The target is Tetratrico peptide repeat group 5 domain-containing protein.

Target sequence: MWEQRITEVWERQDELSEEDFRVAVDDAVRDAPEAVAAFERAAAFDSTGHPDRAVPLYREALDLGLPGERRRRAVIQMASSLRNLGQPEIAVELLATEQDAGSDHLDGAVRAFLALALADVGREREAVSVALTALAPTLPRYQRSLGNYAKALVD

Starting binder sequence: SSSSSLSPADALAIVSLLLPLMKKGKISKKSNLGKLLGPILRELFISNGADDAVAELDAVMASDDDSSSSSSDDDDDDDSFDDDDDDDS

Predicted starting complex, target first:
């Protein structure tokens, strides 16, 4: 099944050259749903230093109706690639929209990459606010205090 | 429900963002927020095996080069996170 194949290819990433890894991903998803295949190919380019190739493929996957957790990952990873391409303003827009649109276990990742993109565009108070919002729930203490600081930064 | 979590990689990304801001003085290490963040960042760097970042944070926290205040014992500004604070004049 393509699900098992792609999992195994990612587990072996460090054993393969970058080009061989991209070829292995492409082969592993040959019979996967079209949106998923575009996403996995995008992630393969992204993780091997080709954000310029990754962004159009992430966008294709999203346009094809990529479902579930992969949809949120595609948004996050595309925004990260856009930052690497020197387009942090677009990354801010994507991640801010995503932060408002949903809630799941990837909320921390959305906020982390939003904070990075905000810092890149010089919106540093907002970046700190978002970072503290992401960080506070993970701590054994200070959750309320950090939440209050995060809110105050942008009030 | 309560499935929200921050992966080790994402936590490292966040703490790596905050450390440079403390170094630049954008988050004063002598403010109540800075004093709170120092130990938090240190623990997160240790948990993620980022030993170089721990050393860098320790150097920042030990430095006397904080432009916000010279008196560390009396530096207590936790009541207002500064939105437009120009108090160090």
């Amino acid at each position: 099944m393509w699900e098992q194949r792609i999992t195994e290819v990612w587990e072996r990433q460090d054993e393969l050259s970058e080009e061989d890894f991209r070829v292995a991903v492409d082969d592993a998803v040959r019979d996967a749903p079209e949106a998923v295949a575009a996403f996995e190919r995008a992630a393969a380019f992204d993780s091997t230093g080709h954000p310029d190739r990754a962004v159009p493929l992430y966008r294709e996957a999203l346009d094809l109706g990529l479902p579930g957790e992969r949809r949120r990952r595609a948004v996050i990873q595309m925004a990260s690639s856009l930052r690497n391409l020197g387009q942090p303003e677009i990354a801010v827009e994507l991640l801010a929209t995503e932060q408002d649109a949903g809630s799941d276990h990837l909320d921390g990742a959305v906020r982390a990459f939003l904070a990075l993109a905000l810092a890149d565009v010089g919106r540093e108070r907002e970046a700190v606010s978002v970072a503290l919002t992401a960080l506070a729930p993970t701590l054994p203490r200070y959750q309320r205090s950090l939440g209050n600081y995060a809110k105050a930064l942008v009030d | 429900s309560s499935s929200s979590s921050l992966s080790p990689a994402d936590a490292l990304a966040i703490v790596s963002l905050l450390l440079p801001l403390m170094k630049k003085g954008k988050i004063s290490k002598k403010s109540n927020l800075g004093k709170l963040l120092g130990p938090i960042l240190r623990e997160l760097f240790i948990s993620n095996g980022a030993d170089d970042a721990v050393a860098e944070l320790d150097a920042v926290m030990a430095s006397d080069d904080d432009s916000s205040s010279s008196s560390s014992d009396d530096d207590d500004d936790d009541d207002s996170f500064d939105d437009d604070d120009d108090d160090d004049s």

All structures and outcomes here are computed predictions, and none has been tested experimentally.

## Trial 1: Positions 5 and 36

What does S5→A/L36→K do to the binder? Its loop residue S5 brushes the target's H105 and G108, while L36, in its second helix, rests against the target's Y142 and L146.

Prediction: Computed binding goes down, and the starting binder remains the working design. The variant cannot be placed reliably, so its contacts are unknown. A charged lysine plausibly suits this hydrophobic patch poorly, though the swaps are not separated.

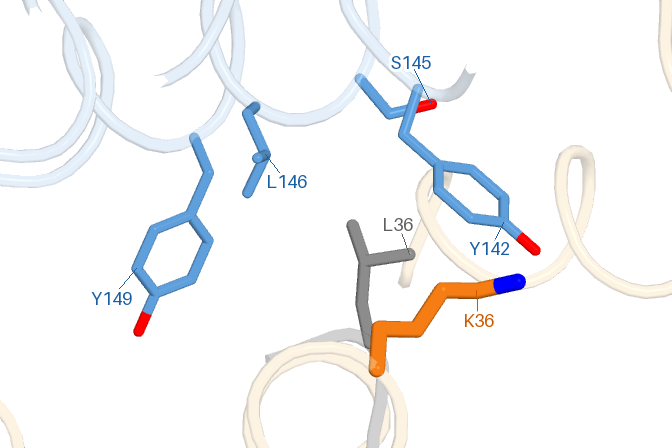
L36→K beside the target's Y142, L146 and Y149, with the old side chain gray, the new one orange and target residues blue. Here and below, any dashes link polar atoms that lie close in one sampled model; the discussion ignores those that don't recur across predictions.

## Trial 2: Position 78

Does D78→E matter? D78 sits in the binder's long acidic tail, with no lasting target contact.

Prediction: Computed binding is essentially unchanged, and the swap is dropped. Glutamate keeps the charge and, despite its extra reach, finds no partner.

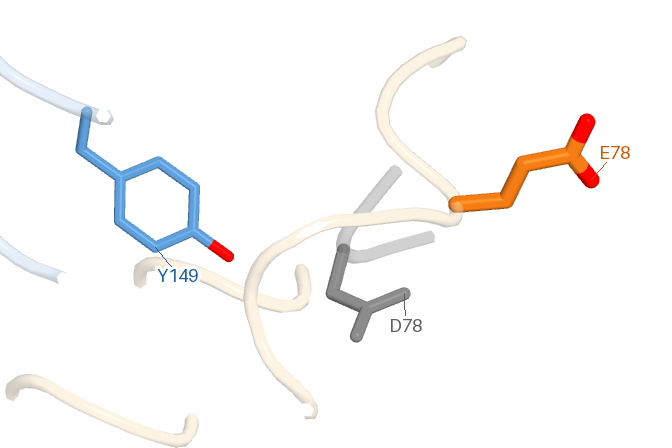
D78→E, shown with the target's Y149.

## Trial 3: Positions 33 and 36

How does L33→T/L36→M fare? In the binder's second helix, L33 touches the target's L132 and Y149, and L36 meets the target's Y142 and L146.

Prediction: The pair is strongly disfavored by the calculation and is discarded. No reliable binding arrangement emerges. Threonine is smaller, more polar and less suited to helices than leucine, while methionine is more flexible, so either could loosen the fit.

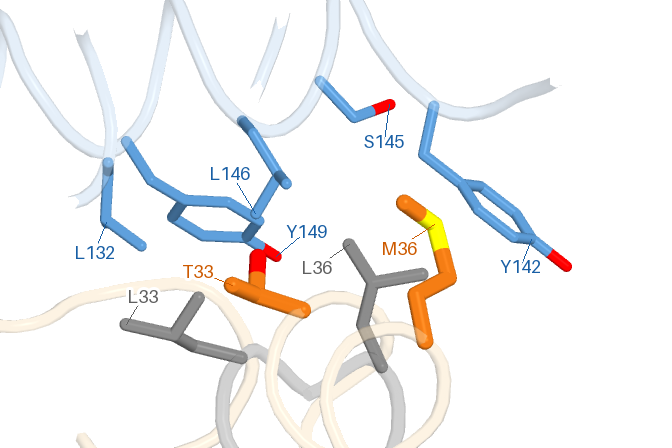
L33→T/L36→M laid onto the earlier pose, near the target's L132, Y142, L146 and Y149.

## Trial 4: Position 83

What comes of D83→N? This binder tail aspartate has no regular partner on the target.

Prediction: The calculation has no real preference, so D83 stays. Asparagine makes no lasting contact either, suggesting that the charge matters little here.

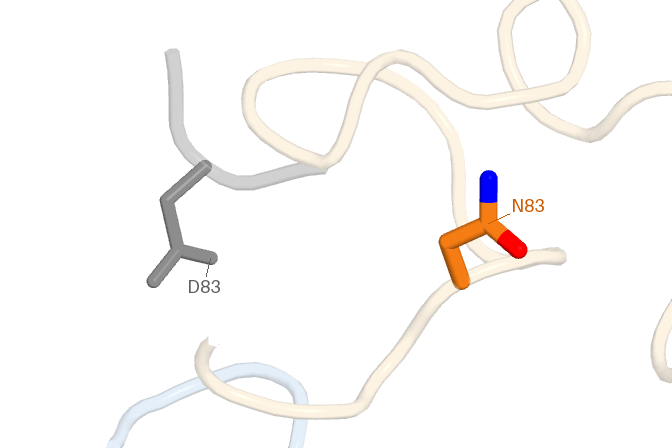
D83→N, with the old binder laid onto the new pose and no target residue close enough to draw.

## Trial 5: Position 11

What happens with A11→Q? A11 lies in the binder's first helix and does not consistently touch the target.

Prediction: The variant is predicted to bind much more tightly and becomes the working design. Q11 just reaches the target's T138. Its longer side chain offers an amide that could pair with threonine's hydroxyl, but such a light contact does not fully explain the gain.

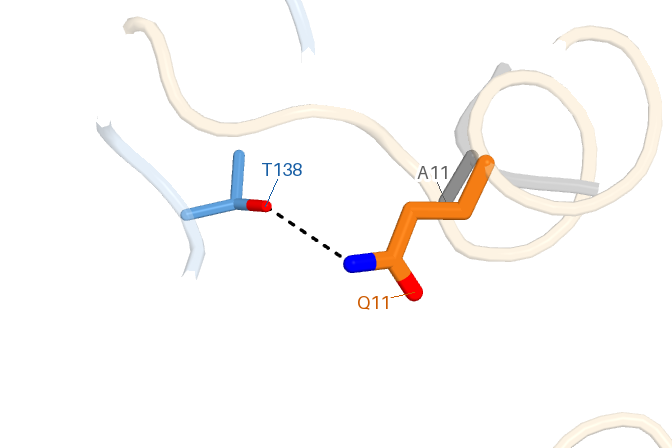
A11→Q beside the target's T138.

## Trial 6: Position 44

What is the effect of L44→N? L44, in the binder's second helix, nestles against the target's L135 and L139.

Prediction: The swap is predicted to destabilize the complex, so L44 stays. Asparagine loses those contacts and the binder shifts. Its Q11 settles closer to the target's T138, but its L6 leaves the target's L135 and its I40 leaves the target's Y142. A short polar side chain probably cannot cover these leucines as another leucine does.

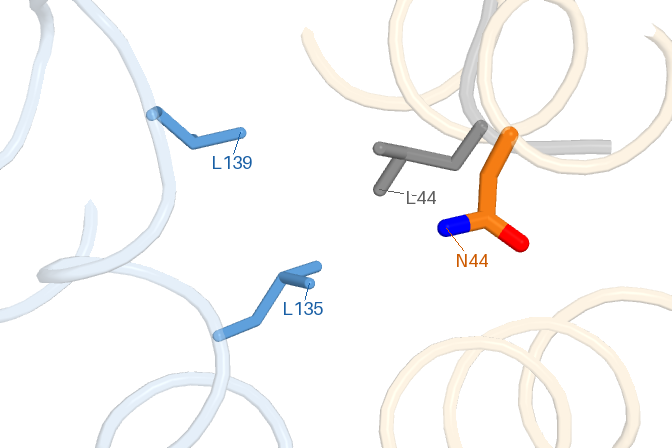
L44→N beside the target's L135 and L139.

## Trial 7: Positions 11 and 36

What do the glutamates of Q11→E/L36→E bring? The binder's Q11 grazes the target's T138, and its L36 now lies against the target's Y142, L146 and Y149.

Prediction: Computed binding falls sharply, and neither swap is kept. E11 still grazes the target's T138, and the binder's I14 picks up the target's L135. E36 trades its hydrophobic contacts for a hydrogen bond to the target's S145. That looks like a poor exchange, although the new charge at 11 may contribute.

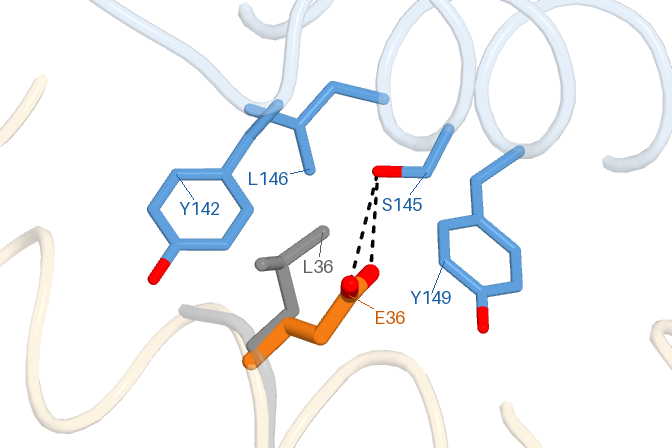
L36→E among the target's Y142, S145, L146 and Y149.

## Trial 8: Positions 10 and 72

How does the binder respond to D10→L/S72→V? D10, in its first helix, touches the target's A109, while S72, in its tail, has no lasting contact.

Prediction: Computed binding goes up, and both swaps enter the working design. L10 spans the target's A109, A112 and F113. V72 lies against the target's E124 and R125, with a backbone hydrogen bond to the latter.

The binder's V15 and L17 also gain the target's L135 and A119, respectively, and its D75 forms a salt bridge with the target's R125. Burying more nonpolar surface may help, but neither swap can be credited alone.

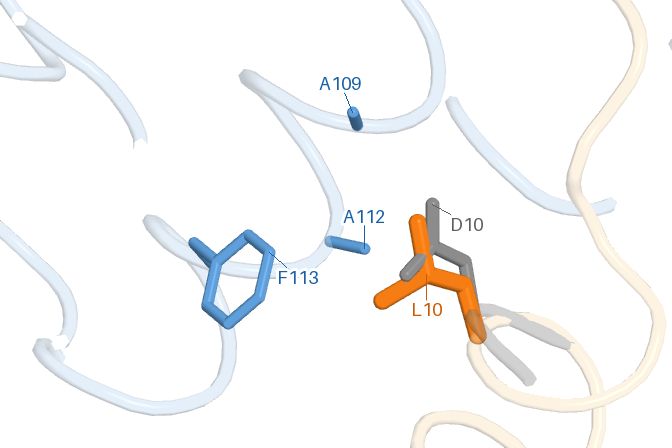
D10→L beside the target's A109, A112 and F113.

## Trial 9: Positions 4 and 20

Where does S4→G/P20→R lead? S4, in the binder's opening loop, skims the target's P137 and T138. P20, in its first helix, makes no regular target contact.

Prediction: The pair is favored by the calculation and joins the working design. G4 lightly touches the same residues plus the target's A134, while R20 finds no partner.

The binder's L18 gains the target's A131, but its L37 leaves the target's L132. Its K26 and D75 lose their salt bridges, though K26 still leans on the target's E124. These contacts offer no clear explanation. Removing proline may steady the helix.

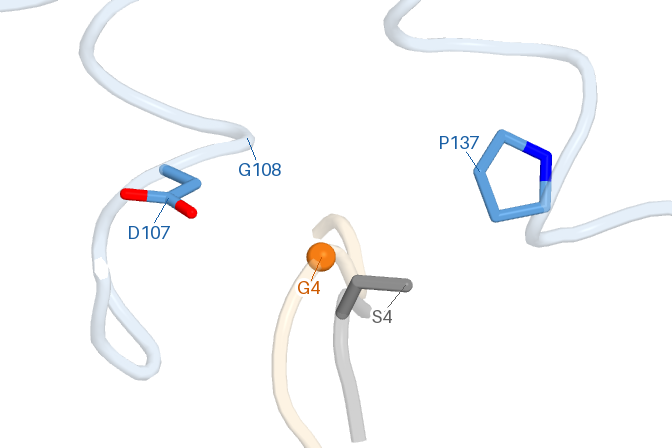
S4→G near the target's D107, G108 and P137.

## Trial 10: Positions 74 and 82

What about D74→S/D82→S in the binder's tail? D74 brushes the target's R125, and D82 has no fixed partner.

Prediction: Computed binding holds level, and the pair is set aside. S74 loses its contact, S82 grazes the target's S145, and the binder's D83 forms a salt bridge with the target's R141. The tail seems to exchange contacts at little cost.

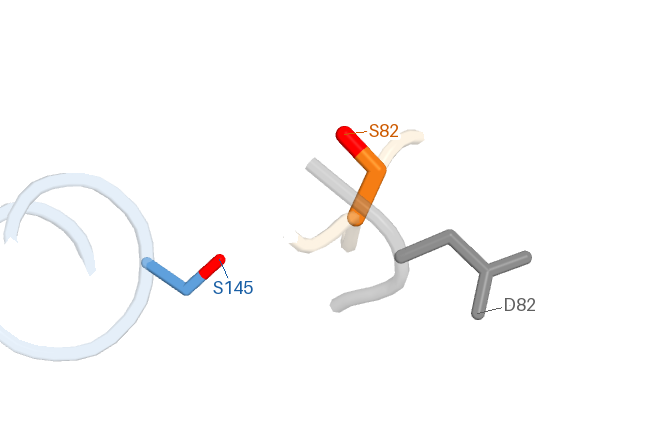
D82→S beside the target's S145.

## Trial 11: Positions 3 and 81

Does S3→N/F81→S change things? The binder's S3 skims the target's D104 and H105, and F81, in its tail, rests on the target's Y149.

Prediction: The variant is predicted to bind about as well and is not adopted. Neither new residue holds a contact, so the aromatic pairing appears dispensable.

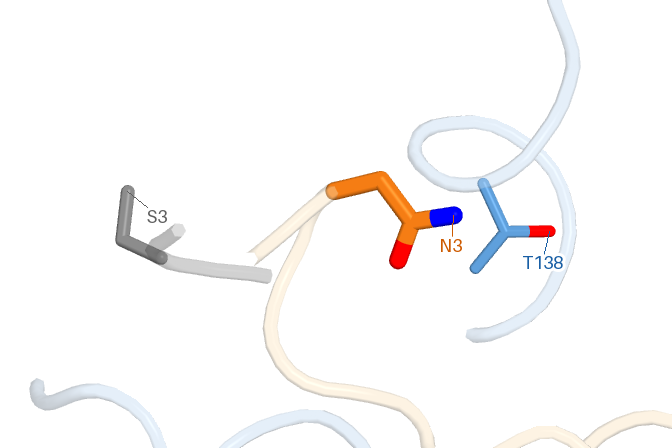
S3→N with the target's T138, the old binder laid onto the new pose.

## Trial 12: Position 75

What follows from D75→N? The binder's D75 now has no lasting target contact.

Prediction: Predicted stability hardly moves, and D75 stays. Asparagine is likewise unpaired, and there was no remaining salt bridge to lose.

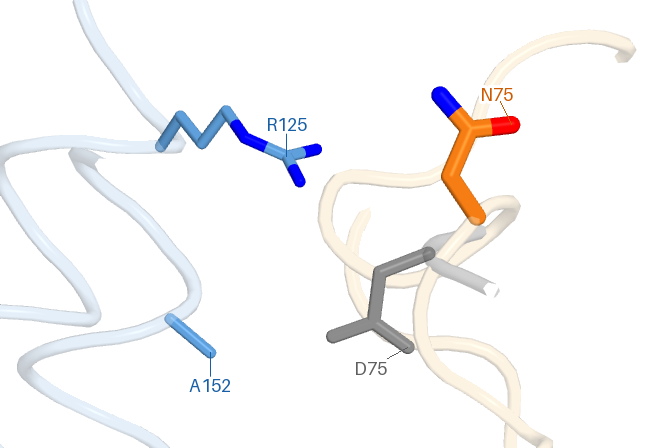
D75→N, shown with the target's R125 and A152.

## Trial 13: Positions 60 and 88

How does V60→L/D88→A play out? Neither V60, in the binder's third helix, nor D88, near its end, engages the target.

Prediction: The calculation treats the pair as neutral, and it is dropped. Both positions stay out of contact, which probably explains the result, although the binder's L17 slips off the target's A119.

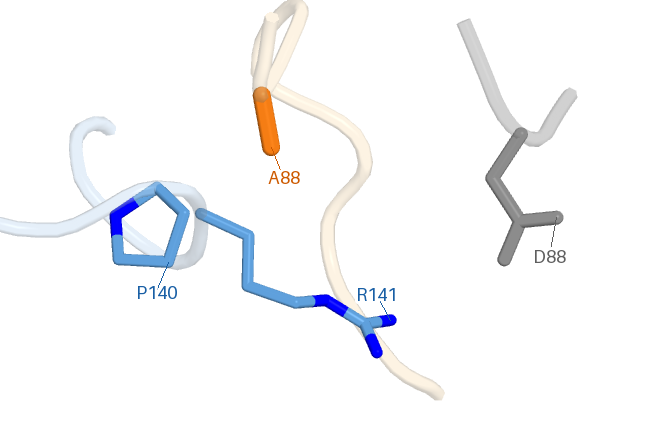
D88→A with the target's P140 and R141, the old binder laid onto the new pose.

## Trial 14: Positions 5 and 20

What does S5→A/R20→Y do? The binder's S5 brushes the target's H105 and G108, while its R20 has no partner.

Prediction: Computed binding stays about the same, as does the working design. A5 keeps the light contacts and Y20 makes none. This points toward L36→K as the problem in trial 1, and suggests that arginine itself is unnecessary at 20.

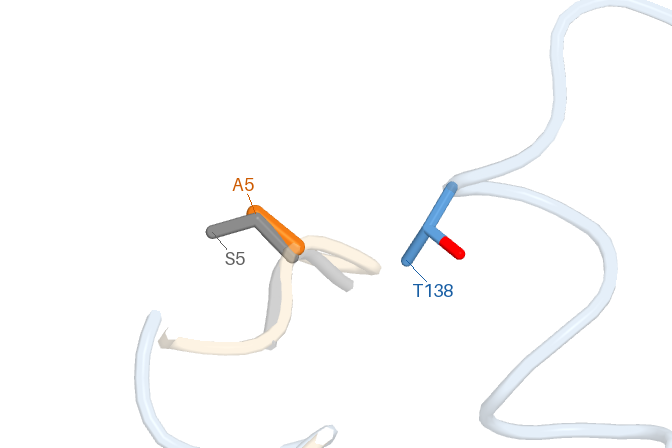
S5→A, shown with the target's T138.

## Trial 15: Positions 81 and 83

Does F81→M/D83→Q shift the balance? The binder's F81 touches the target's Y149, and its D83 now grazes the target's R144 and S145.

Prediction: The complex is predicted to be similarly stable, and neither swap is kept. Both positions lose their contacts, again suggesting that this stretch contributes little.

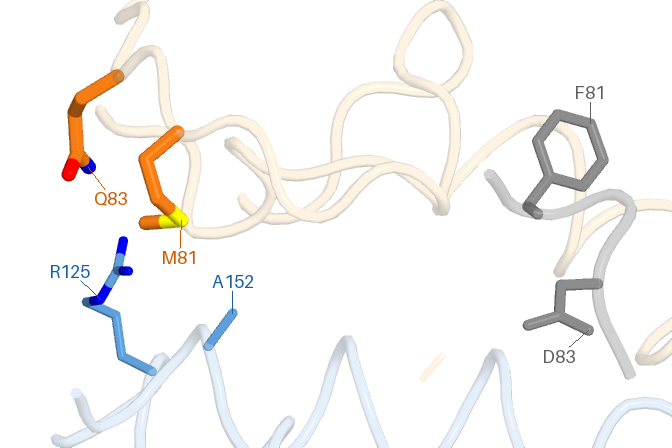
F81→M/D83→Q with the target's R125 and A152, the old binder laid onto the new pose.

## Trial 16: Positions 14 and 33

What results from I14→N/L33→F? The binder's I14 sits against the target's A112 and A131, and its L33 against the target's L132 and Y149.

Prediction: This variant is predicted to bind more weakly and is discarded. N14 touches the target's A112 and L135 and hydrogen-bonds to the backbone of that alanine. F33 keeps leucine's partners and adds the target's V128, while the binder's A13 gains the target's L116.

However, the binder's L36 loses the target's L146 and Y149, and its L44 loses the target's L135. Either a polar group in a nonpolar site or a bulky ring displacing the second helix could be responsible.

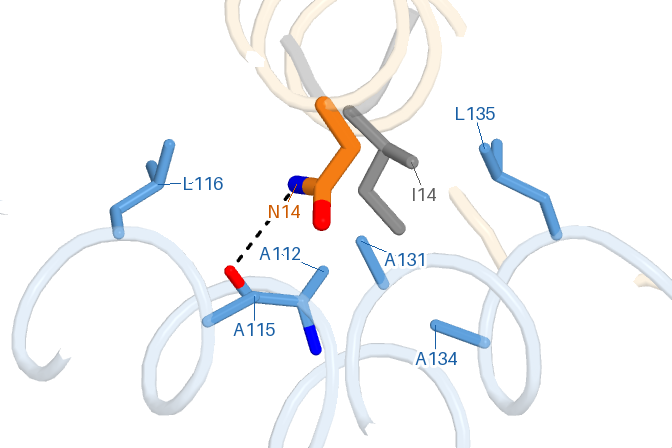
I14→N among the target's A112, A131 and L135.

## Trial 17: Positions 10 and 85

How does L10→V/D85→E compare? The binder's L10 covers the target's A109, A112 and F113, while D85, in its tail, has no partner.

Prediction: Computed binding is little changed, and the working design stands. V10 reaches only the target's A109, and E85 remains unpaired. The binder also loses Q11's hydrogen bond to the target's T138 and L17's contact with the target's A119. Leucine's reach appears optional.

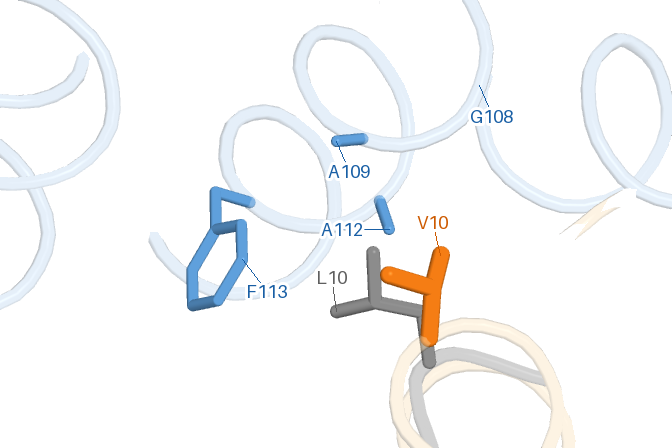
L10→V near the target's A109, A112 and F113.

## Trial 18: Positions 4 and 10

What happens with G4→S/L10→N? The binder's G4 skims the target's A134, P137 and T138, and its L10 lies across the target's A109, A112 and F113.

Prediction: The calculation finds little difference, and the pair is left out. S4 settles against the target's T138, while N10 retains only the target's A112. Unless the effects cancel, neither glycine at 4 nor a hydrophobic residue at 10 is essential.

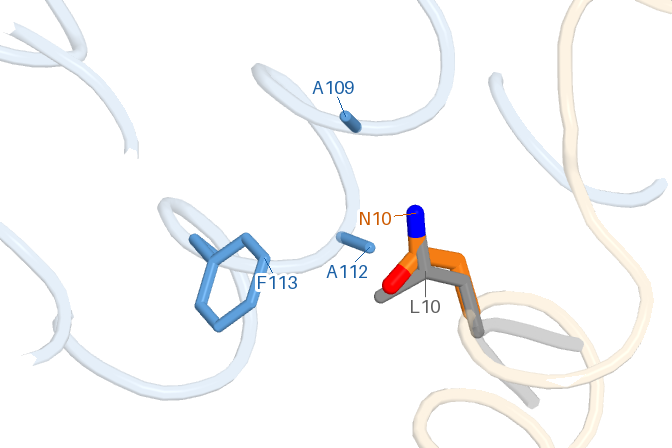
L10→N near the target's A109, A112 and F113.

## What this target wants

The best design, from trial 9, carries S4→G/D10→L/A11→Q/P20→R/S72→V. It is predicted to bind much more tightly than the starting binder, with a confidently modelled interface.

Final binder sequence: SSSGSLSPALQLAIVSLLLRLMKKGKISKKSNLGKLLGPILRELFISNGADDAVAELDAVMASDDDSSSSSVDDDDDDDSFDDDDDDDS

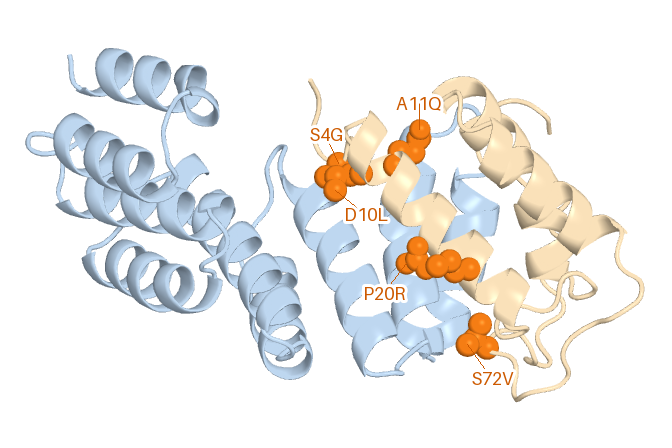
The final complex, with the target pale blue, the binder pale orange and side chains that differ from the start as orange spheres.

The predictions favor a largely hydrophobic face built from two binder helices. In the first, I14, V15, L17 and L18 cover the target's A112, A115, L116, A119, V128, A131 and L135. In the second, L33, L36, I40 and L44 meet the target's L132, L135, L139, Y142, L146 and Y149. The case for leucine is clearest at 44, where it was swapped alone. Every variant altering 14, 33 or 36 is also disfavored, though always alongside another swap.

At the edge, the calculation favors glutamine over alanine at binder position 11, where it hydrogen-bonds to the target's T138 in the final model. Valine at 72 and a residue other than proline at 20 are reasonable to keep, though neither was isolated. Binder position 10 accepts leucine, valine or asparagine, and the tested swaps in the acidic tail make little predicted difference.

Above all, the predictions argue against charged or polar side chains in the hydrophobic face, even when they gain a hydrogen bond, and against extra bulk that may displace neighboring contacts.